Side-chain swaps in a minibinder against a DUF86 domain-containing protein

The site on this target, a DUF86 domain-containing protein from Skermanella, posed a problem of mixed chemistry. Its helices and loops placed nonpolar side chains close to acidic and basic ones, so a binder had to cover greasy surface without stranding charges away from water or a partner.

Target sequence: MSPSDRLALGHIRDACGLIESFVGTLDATGFENDRRSISAVAYQMIIVGEATKRLSMVFRDQHGGINWRSIAGTLDVLVHDFQNLDVIILWRAATRHVPALGSAVAGMLEPVMPAAT

Starting minibinder, 93 residues: MIEKKVKKKGIDLTARKKDGKYLVIANYKYGGEPKILILVLKEDENGNIEILQLFLETPSDLFYIPVRENDPEVKDVVELAKELVKEIIKEQQ

In silico complex, binder last:
């Protein structure tokens, strides 16, 4: 993993953590009525999408179980076409997909522990 | 807020209207794999149903998959979603 890839993964992990924090204990109705939380989550989604684009092709090939291009492309659509977006789409991303992505990225950043040393 | 639920050919569709747009969520199987298709639709000035956003959720992907309305795994579901929105519009008249 290159230093550039590690930095991009760190940005994704941190942004995912912030999204989870901004959602907090809100339910879908609470989120739809909380413009501050919607704006905060959307901004962090921008960071996730931009950081995903910085991942090297070598890294993406080594982690091809995740469709990195689809993640970046989806987040671009969510942000750049926000006025057509139903907020529930953002809510589902923030509550279902972001925790899974954040967990996967955190796992990639963990050092591999030597079995005997 | 109008919410309508239908089931047709093993496909569960829920539609709701908000801010002049229609959110449709469809649960179905394709190739034996469960799928969720999410659409944002609106009526254009000609009375046709325009797709504003189209996303697919699958068990194997962490995030939405952007798909095109004519992709084999979604095209029949897209047509059902458009029909459902047309029915909702007619009921409002």
């Amino acid at each position: 993993m290159s230093p550039s890839d590690r930095l991009a993964l760190g940005h994704i992990r941190d942004a995912c953590g912030l999204i989870e924090s901004f959602v907090g204990t809100l339910d879908a109705t609470g989120f739809e009525n909380d413009r501050r939380s919607i704006s905060a989550v959307a901004y962090q989604m921008i960071i996730v999408g931009e950081a995903t684009k910085r991942l090297s092709m070598v890294f993406r090939d080594q982690h091809g179980g995740i469709n990195w291009r689809s993640i970046a492309g989806t987040l671009d659509v969510l942000v750049h076409d926000f006025q057509n977006l139903d907020v529930i789409i953002l809510w589902r991303a923030a509550t279902r997909h972001v925790p899974a992505l954040g967990s996967a990225v955190a796992g990639m950043l963990e050092p591999v522990m030597p079995a005997a040393t | 807020m109008i919410e309508k639920k239908v089931k047709k050919k093993g496909i569960d569709l829920t539609a709701r209207k908000k801010d002049g747009k229609y959110l449709v969520i469809a649960n179905y199987k394709y190739g034996g794999e469960p799928k969720i298709l999410i659409l944002v639709l609106k009526e254009d000035e000609n009375g046709n149903i325009e797709i504003l956003q189209l996303f697919l959720e699958t068990p194997s992907d962490l995030f939405y998959i952007p798909v095109r309305e004519n992709d084999p795994e979604v095209k029949d579901v897209v047509e059902l979603a458009k029909e459902l929105v047309k029915e909702i519009i007619k009921e409002q008249q």

All structures and binding effects described here were computed from modelled interfaces, and none was measured. A script chose the swaps and applied each set to the working design, meaning the best one up to that point. Every swap refers to a binder residue.

The first design was E57→D + P66→N. Strand residue E57 had formed a salt bridge with target R92 and a hydrogen bond with target H97, while loop residue P66 had rested on target S70 and T74. Predicted affinity was essentially unchanged, and the starting sequence remained the working design. D57 kept both polar interactions and added a salt bridge to target R96, whereas N66 only grazed the proline's partners. A gain at one position may have offset a loss at the other.

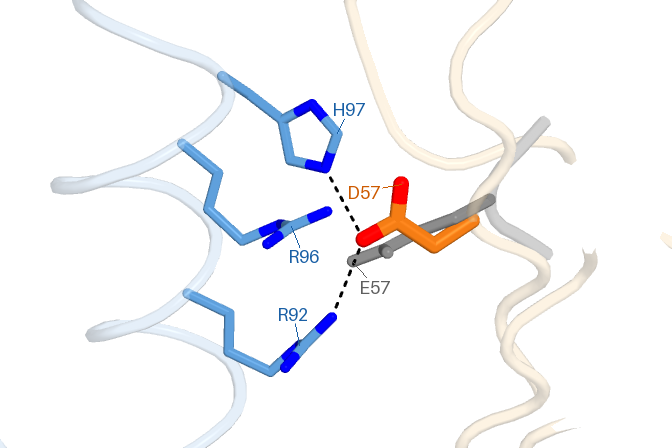
The E57→D swap, with the old side chain in gray, the new one in orange and target R92, R96 and H97 in blue. Each close-up shows one of several predicted models, with close polar atoms joined by dashes; the text counts only contacts that most of the models share.

Q53→E altered a strand glutamine that had hydrogen-bonded to the backbone of target D81 and lain against target L85. Predicted affinity decreased. E53 touched target V77 but sat close to the negative charge of target D81. Trading an amide hydrogen-bond donor for a carboxylate probably turned an attraction into a repulsion.

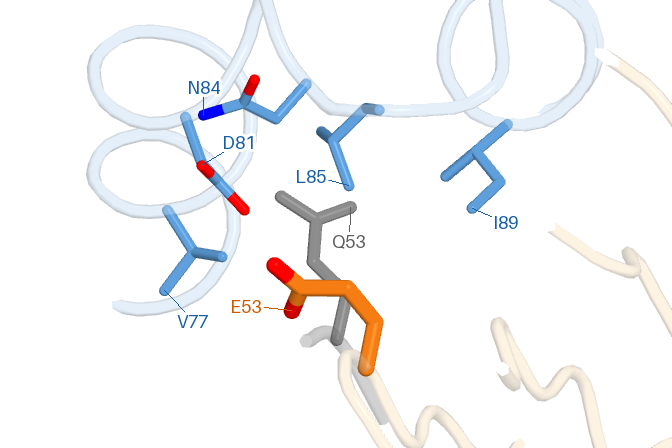
Q53→E beside target V77, D81, N84 and L85.

L23→F + Q53→I replaced the same glutamine along with a strand leucine that had contacted target D86 and I88. The pair was expected to reduce affinity. F23 additionally reached target I89, and I53 lay against target N84 and L85 but could not bond to the target D81 backbone. That lost bond was a plausible cause, although the phenylalanine may have contributed.

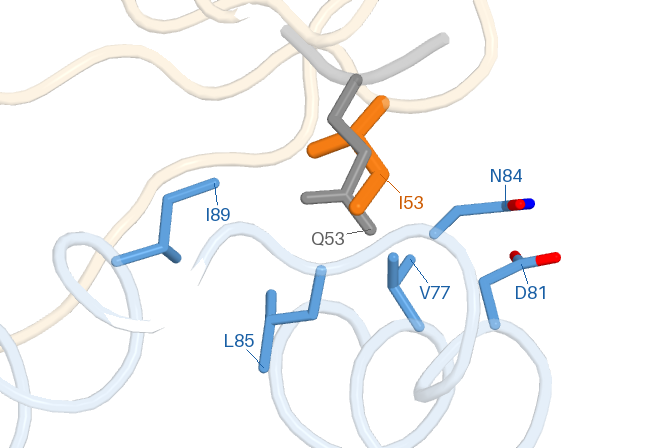
Q53→I with target D81, N84 and L85.

In E57→N + Y64→R, the glutamate paired with target R92 was exchanged together with a loop tyrosine. Y64 had nestled among target T74, I89, A93 and H97, with hydrogen bonds to T74 and the I89 backbone. Predicted affinity decreased sharply, and the binder could not be placed reliably on the target, so no new contacts could be assigned. Removing an acid and adding a base near target R92 may have been unfavorable, but the two effects could not be separated.

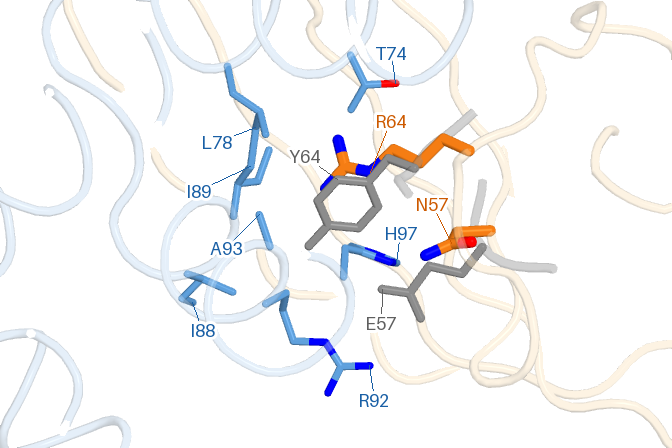
E57→N + Y64→R with target T74, I89, R92, A93 and H97.

I36→T + F55→I changed two strand residues. I36 had only brushed target R92, whereas F55 had covered target T74, V77, L78 and I89. This design was expected to reduce affinity. T36 stayed marginal, and I55 retained only target V77 and I89, suggesting that the smaller, branched side chain could not span the patch as the ring had.

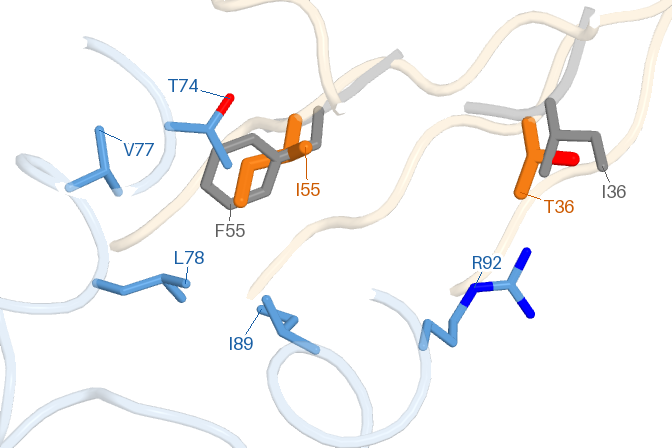
I36→T + F55→I near target T74, V77, L78, I89 and R92.

P66→L replaced the loop proline lying on target S70 and T74. Predicted affinity increased, and this became the working design. L66 settled against target G73, T74 and V77. Glycine leaves an open spot on a helix surface, and leucine probably covered it while reaching the nonpolar valine a turn further along.

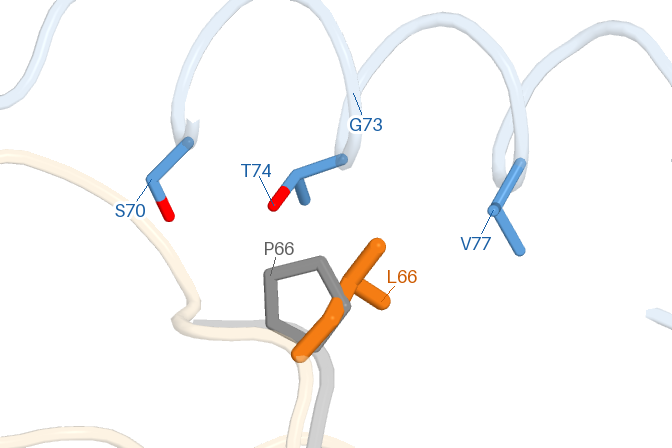
P66→L alongside target S70, G73, T74 and V77.

F63→E put an acid in place of a loop phenylalanine surrounded by target I71, T74, L75, H97 and V98. A large decrease in predicted affinity followed. E63 contacted only target N67, and the neighboring binder residues suffered too: L62 left target I66, and Y64 lost its backbone hydrogen bond to target T74. The largely nonpolar pocket was apparently vacated because burying a carboxylate there would be costly.

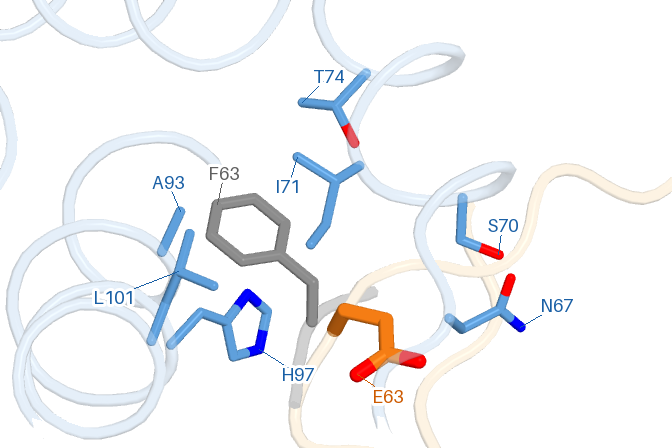
F63→E with target N67, I71, T74, H97 and L101.

The next design was V40→A + L62→R. Strand residue V40 had skimmed target N84, D86 and I89, while loop residue L62 had leaned on target I66 and L101 and hydrogen-bonded through its backbone to target H97. Predicted affinity decreased. A40 only brushed target I89, and R62 touched target I66 and A104 but lost L101 and the H97 bond. A charged group probably suited this nonpolar patch poorly, though the alanine could have shared the cost.

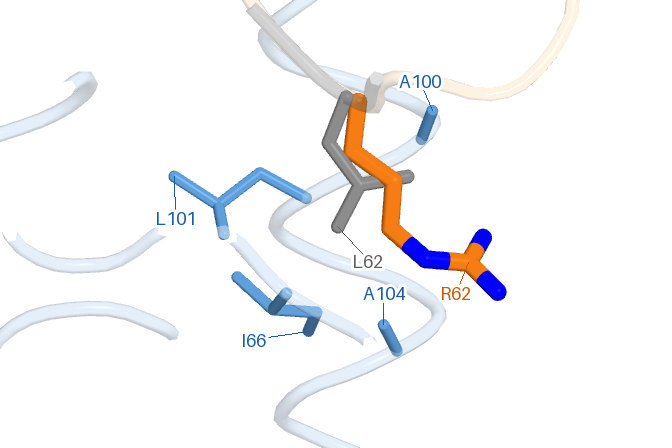
L62→R among target I66, A100, L101 and A104.

F63→P again exchanged the ring seated among target I71, T74, L75, H97 and V98. It was expected to reduce affinity greatly. P63 kept only target I71 and H97, and binder F55 lost contact with target L78. Nonpolar character alone thus seemed insufficient, since proline was likely too short for the pocket and may also have distorted the loop.

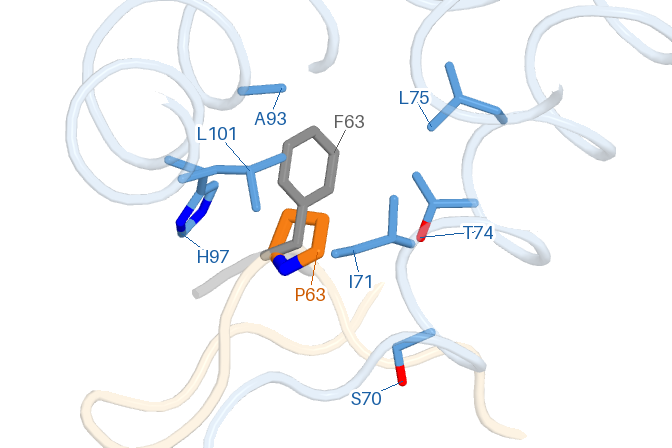
F63→P facing target I71, T74, L75 and H97.

L62→I + I65→R involved the leucine on target I66 and L101 and a loop isoleucine at the fringe of target S70 and T74. Predicted affinity increased, and both swaps entered the working design. I62 contacted target I66, A100 and L101 without the backbone bond to H97, and R65 only grazed target S70. Isoleucine may have fitted the patch better, or arginine may have suited a position largely outside the interface, but the contacts did not settle which.

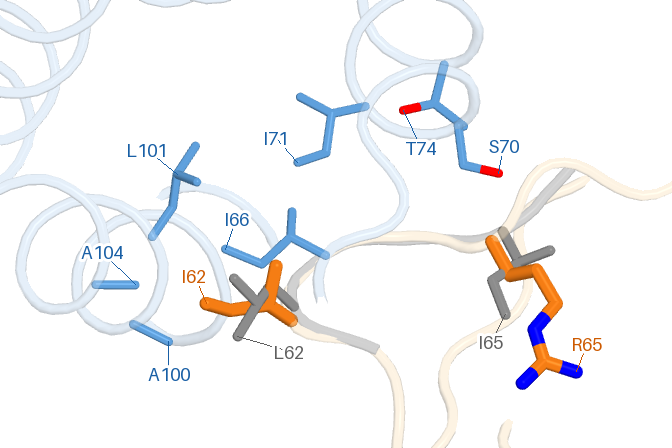
L62→I + I65→R with target I66, S70, A100 and L101.

K21→R + I62→V changed a strand lysine in faint contact with target Q83 and N84, and shortened the isoleucine on target I66, A100 and L101. No appreciable change in affinity was predicted, so neither swap was kept. R21 hydrogen-bonded to target N84 and the Q83 backbone, and V62 held the same partners as isoleucine. The patch seemed to tolerate a smaller aliphatic group, unless the new bonds masked a loss.

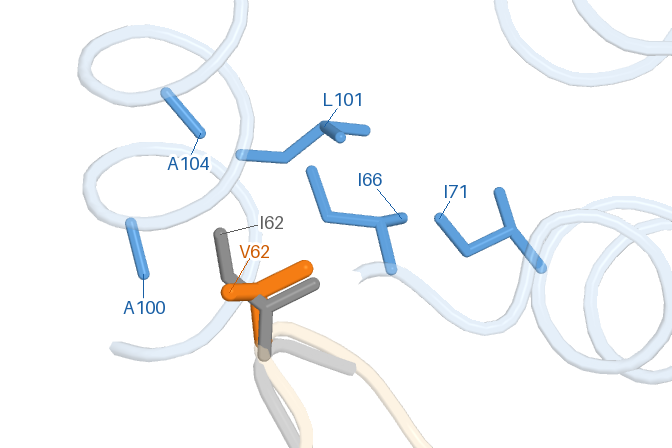
I62→V beside target I66, A100 and L101.

I51→A + T58→S affected a strand residue and a loop residue, neither in lasting contact with the target. Predicted affinity stayed level, and the working design was retained. The new side chains also made no stable contact, which probably explained the result, although binder I38 slipped away from target R92.

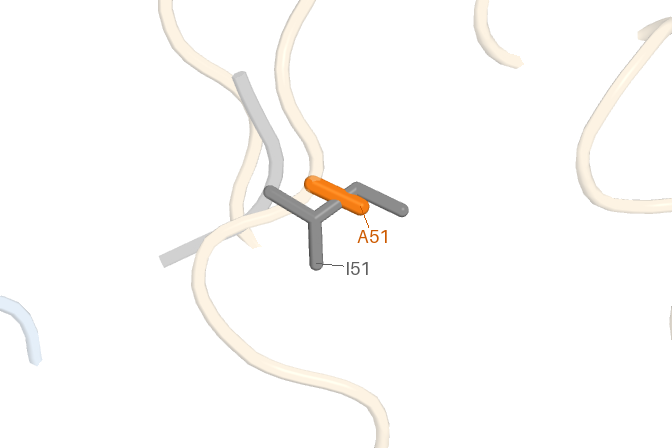
I51→A, with no target residue near enough to be drawn.

In D61→R + L66→Y, loop residue D61 had lightly touched target N67. L66 had, in the current model, rested on target S70, G73 and T74, with a backbone hydrogen bond to S70. The combination was expected to reduce affinity. R61 hydrogen-bonded to target N67 and the G64 backbone, and binder I62 gained backbone bonds to target G65 and N67, but Y66 kept only its backbone bond. The lost nonpolar contact may have outweighed polar bonds that had to compete with water.

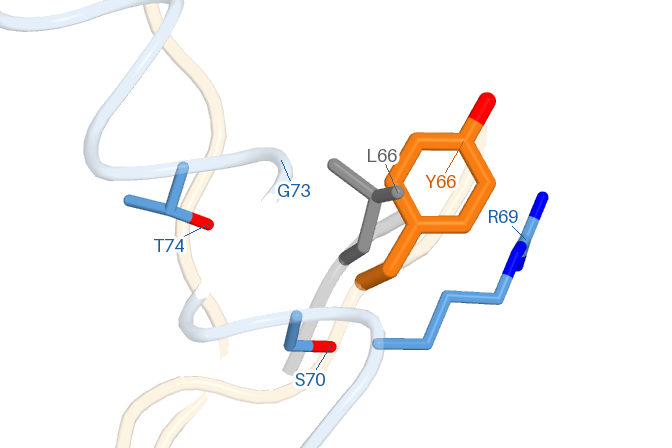
L66→Y near target R69, S70, G73 and T74.

I62→Y + F63→I reversed the order of an aliphatic and an aromatic residue in the loop. I62 had covered target I66, A100 and L101, and F63 had met target I71, L75, H97 and L101. Predicted affinity decreased. Y62 spread onto target I71 and A104 as well, but I63 touched only target I71, T74 and L101, and binder Y64 parted from target H97. Extra bulk next door apparently did not replace a ring in the pocket.

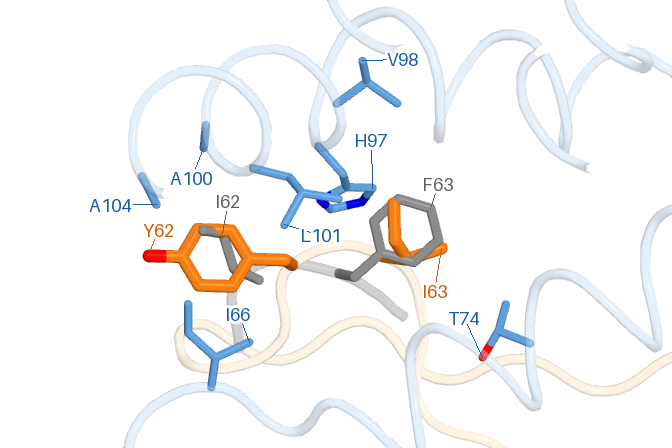
I62→Y + F63→I with target I66, T74, H97, A100, L101 and A104.

I62→L + Y64→P restored leucine at the patch around target I66 and removed the tyrosine lying on target T74, I89, A93 and H97. Predicted affinity was about the same, and the pair was not adopted. L62 contacted target I66 and regained its backbone bond to target H97, while P64 touched H97 and made a backbone bond to target T74. The tyrosine ring therefore seemed dispensable, at least in this combination.

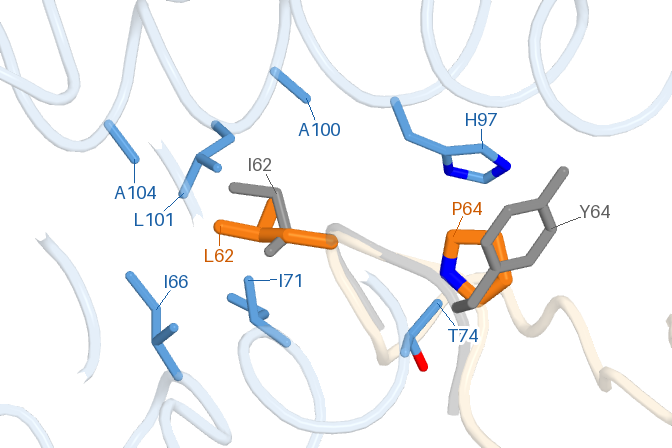
I62→L + Y64→P among target I66, T74, H97 and L101.

I38→L + Y64→L exchanged that same tyrosine along with a strand isoleucine resting on target I89 and R92. The pair was expected to enhance affinity and was carried into the working design. L38 kept the same partners, and L64 lay against target T74, A93 and H97 with a backbone hydrogen bond to T74. Elsewhere, binder L23 reached target I89, binder F63 reached target V98, and the binder L66 backbone bonded to target T74. A more compact residue at 64 may have let the loop seat closer, but neither swap was tested alone.

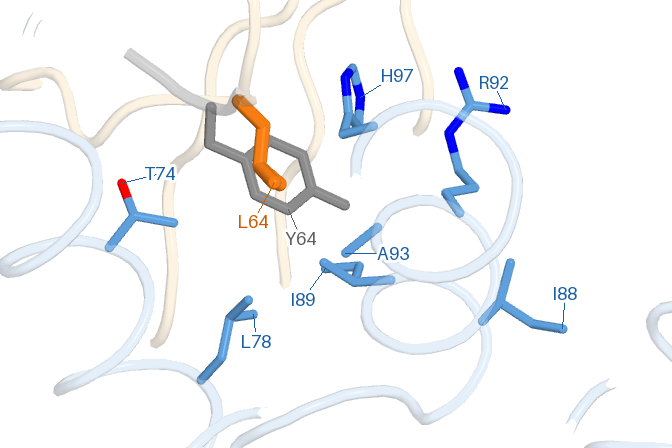
Y64→L with target T74, I89, A93 and H97.

G31→K + L66→V altered a loop glycine with no stable target contact and the leucine on target T74 and V77. Predicted affinity hardly moved, leaving the working design in place. K31 found no partner, and V66 preserved the leucine's contacts and backbone bond, so a smaller aliphatic side chain appeared sufficient.

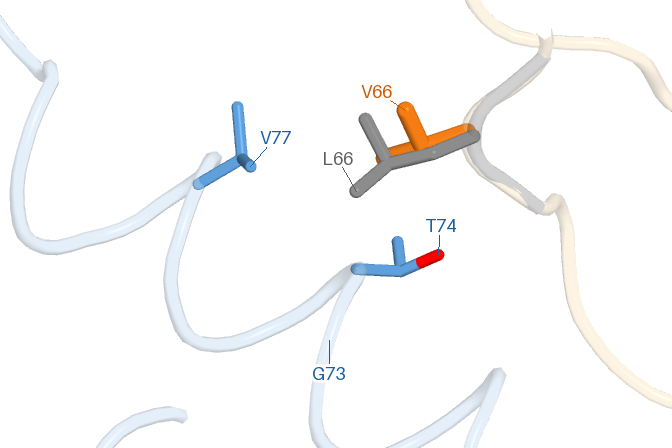
L66→V alongside target G73, T74 and V77.

D12→E + I51→A changed two strand residues that had not consistently engaged the target. The design was expected to leave affinity much as it was, and it was set aside. E12 and A51 likewise lacked target partners, consistent with positions outside the interface.

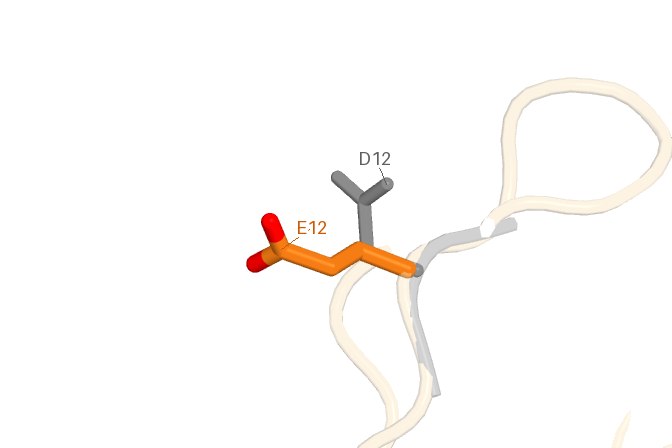
D12→E, with no target residue within drawing range.

R16→A + F63→L removed a strand arginine salt-bridged to target E32 and D86, along with the ring enclosed by target I71, T74, L75, H97, V98 and L101. Predicted affinity decreased. A16 made no lasting contact, and L63 no longer reached target V98 or L101. The lost charge pairing, the incompletely filled pocket or both could have been responsible.

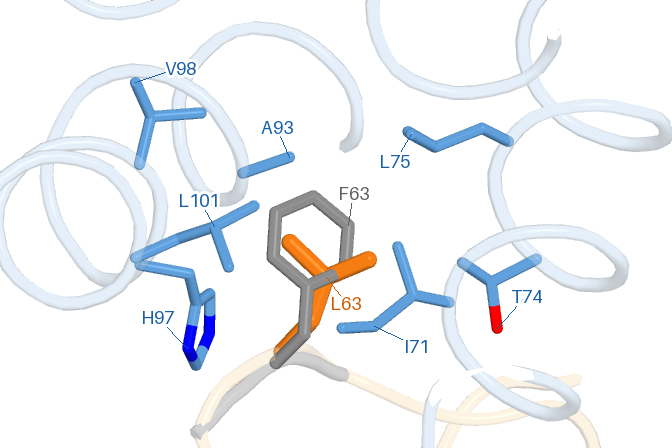
F63→L facing target I71, L75, H97, V98 and L101.

The best design overall carried I38→L + L62→I + Y64→L + I65→R + P66→L. Its predicted affinity was far higher than that of the starting binder, and its interface was modelled with confidence.

Final sequence: MIEKKVKKKGIDLTARKKDGKYLVIANYKYGGEPKILLLVLKEDENGNIEILQLFLETPSDIFLRLVRENDPEVKDVVELAKELVKEIIKEQQ

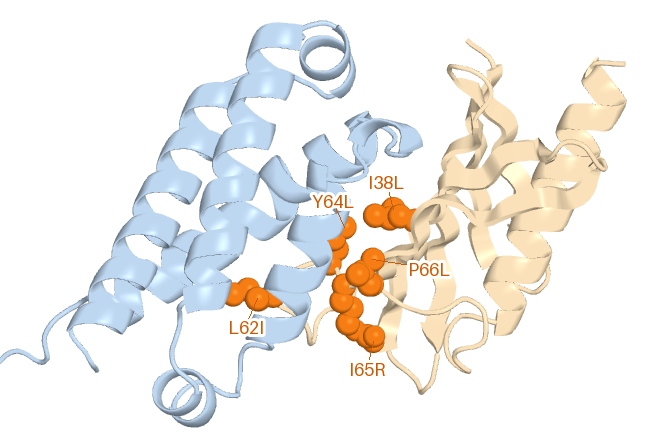
The whole final complex, with the target in pale blue, the binder in pale orange and the side chains that differ from the start as orange spheres.

Taken together, the predictions favored a binder loop that laid well-sized nonpolar side chains against the target helices. The clearest preference was for phenylalanine at binder position 63, in the pocket lined by target I71, L75, H97, V98 and L101, since every design that replaced it had lower predicted affinity. Around it, aliphatic residues were favored: isoleucine or valine at 62 against target I66, A100 and L101, leucine at 64 (adopted together with leucine at 38) against target T74, A93 and H97, and leucine or valine at 66 against target T74 and V77.

On the binder strands, the predictions favored keeping aromatic F55 across target T74, V77, L78 and I89, and the neutral donor Q53 beside target D81. The best design also retained complementary charges, with binder R16 paired to target E32 and D86, binder K18 to target E32, and binder E57 to target R92. The clearest things to avoid were glutamate or proline at binder position 63 and an acid at 53. Arginine at 62 or 64 and tyrosine at 62 or 66 also appeared unfavorable, though only paired swaps supported that inference.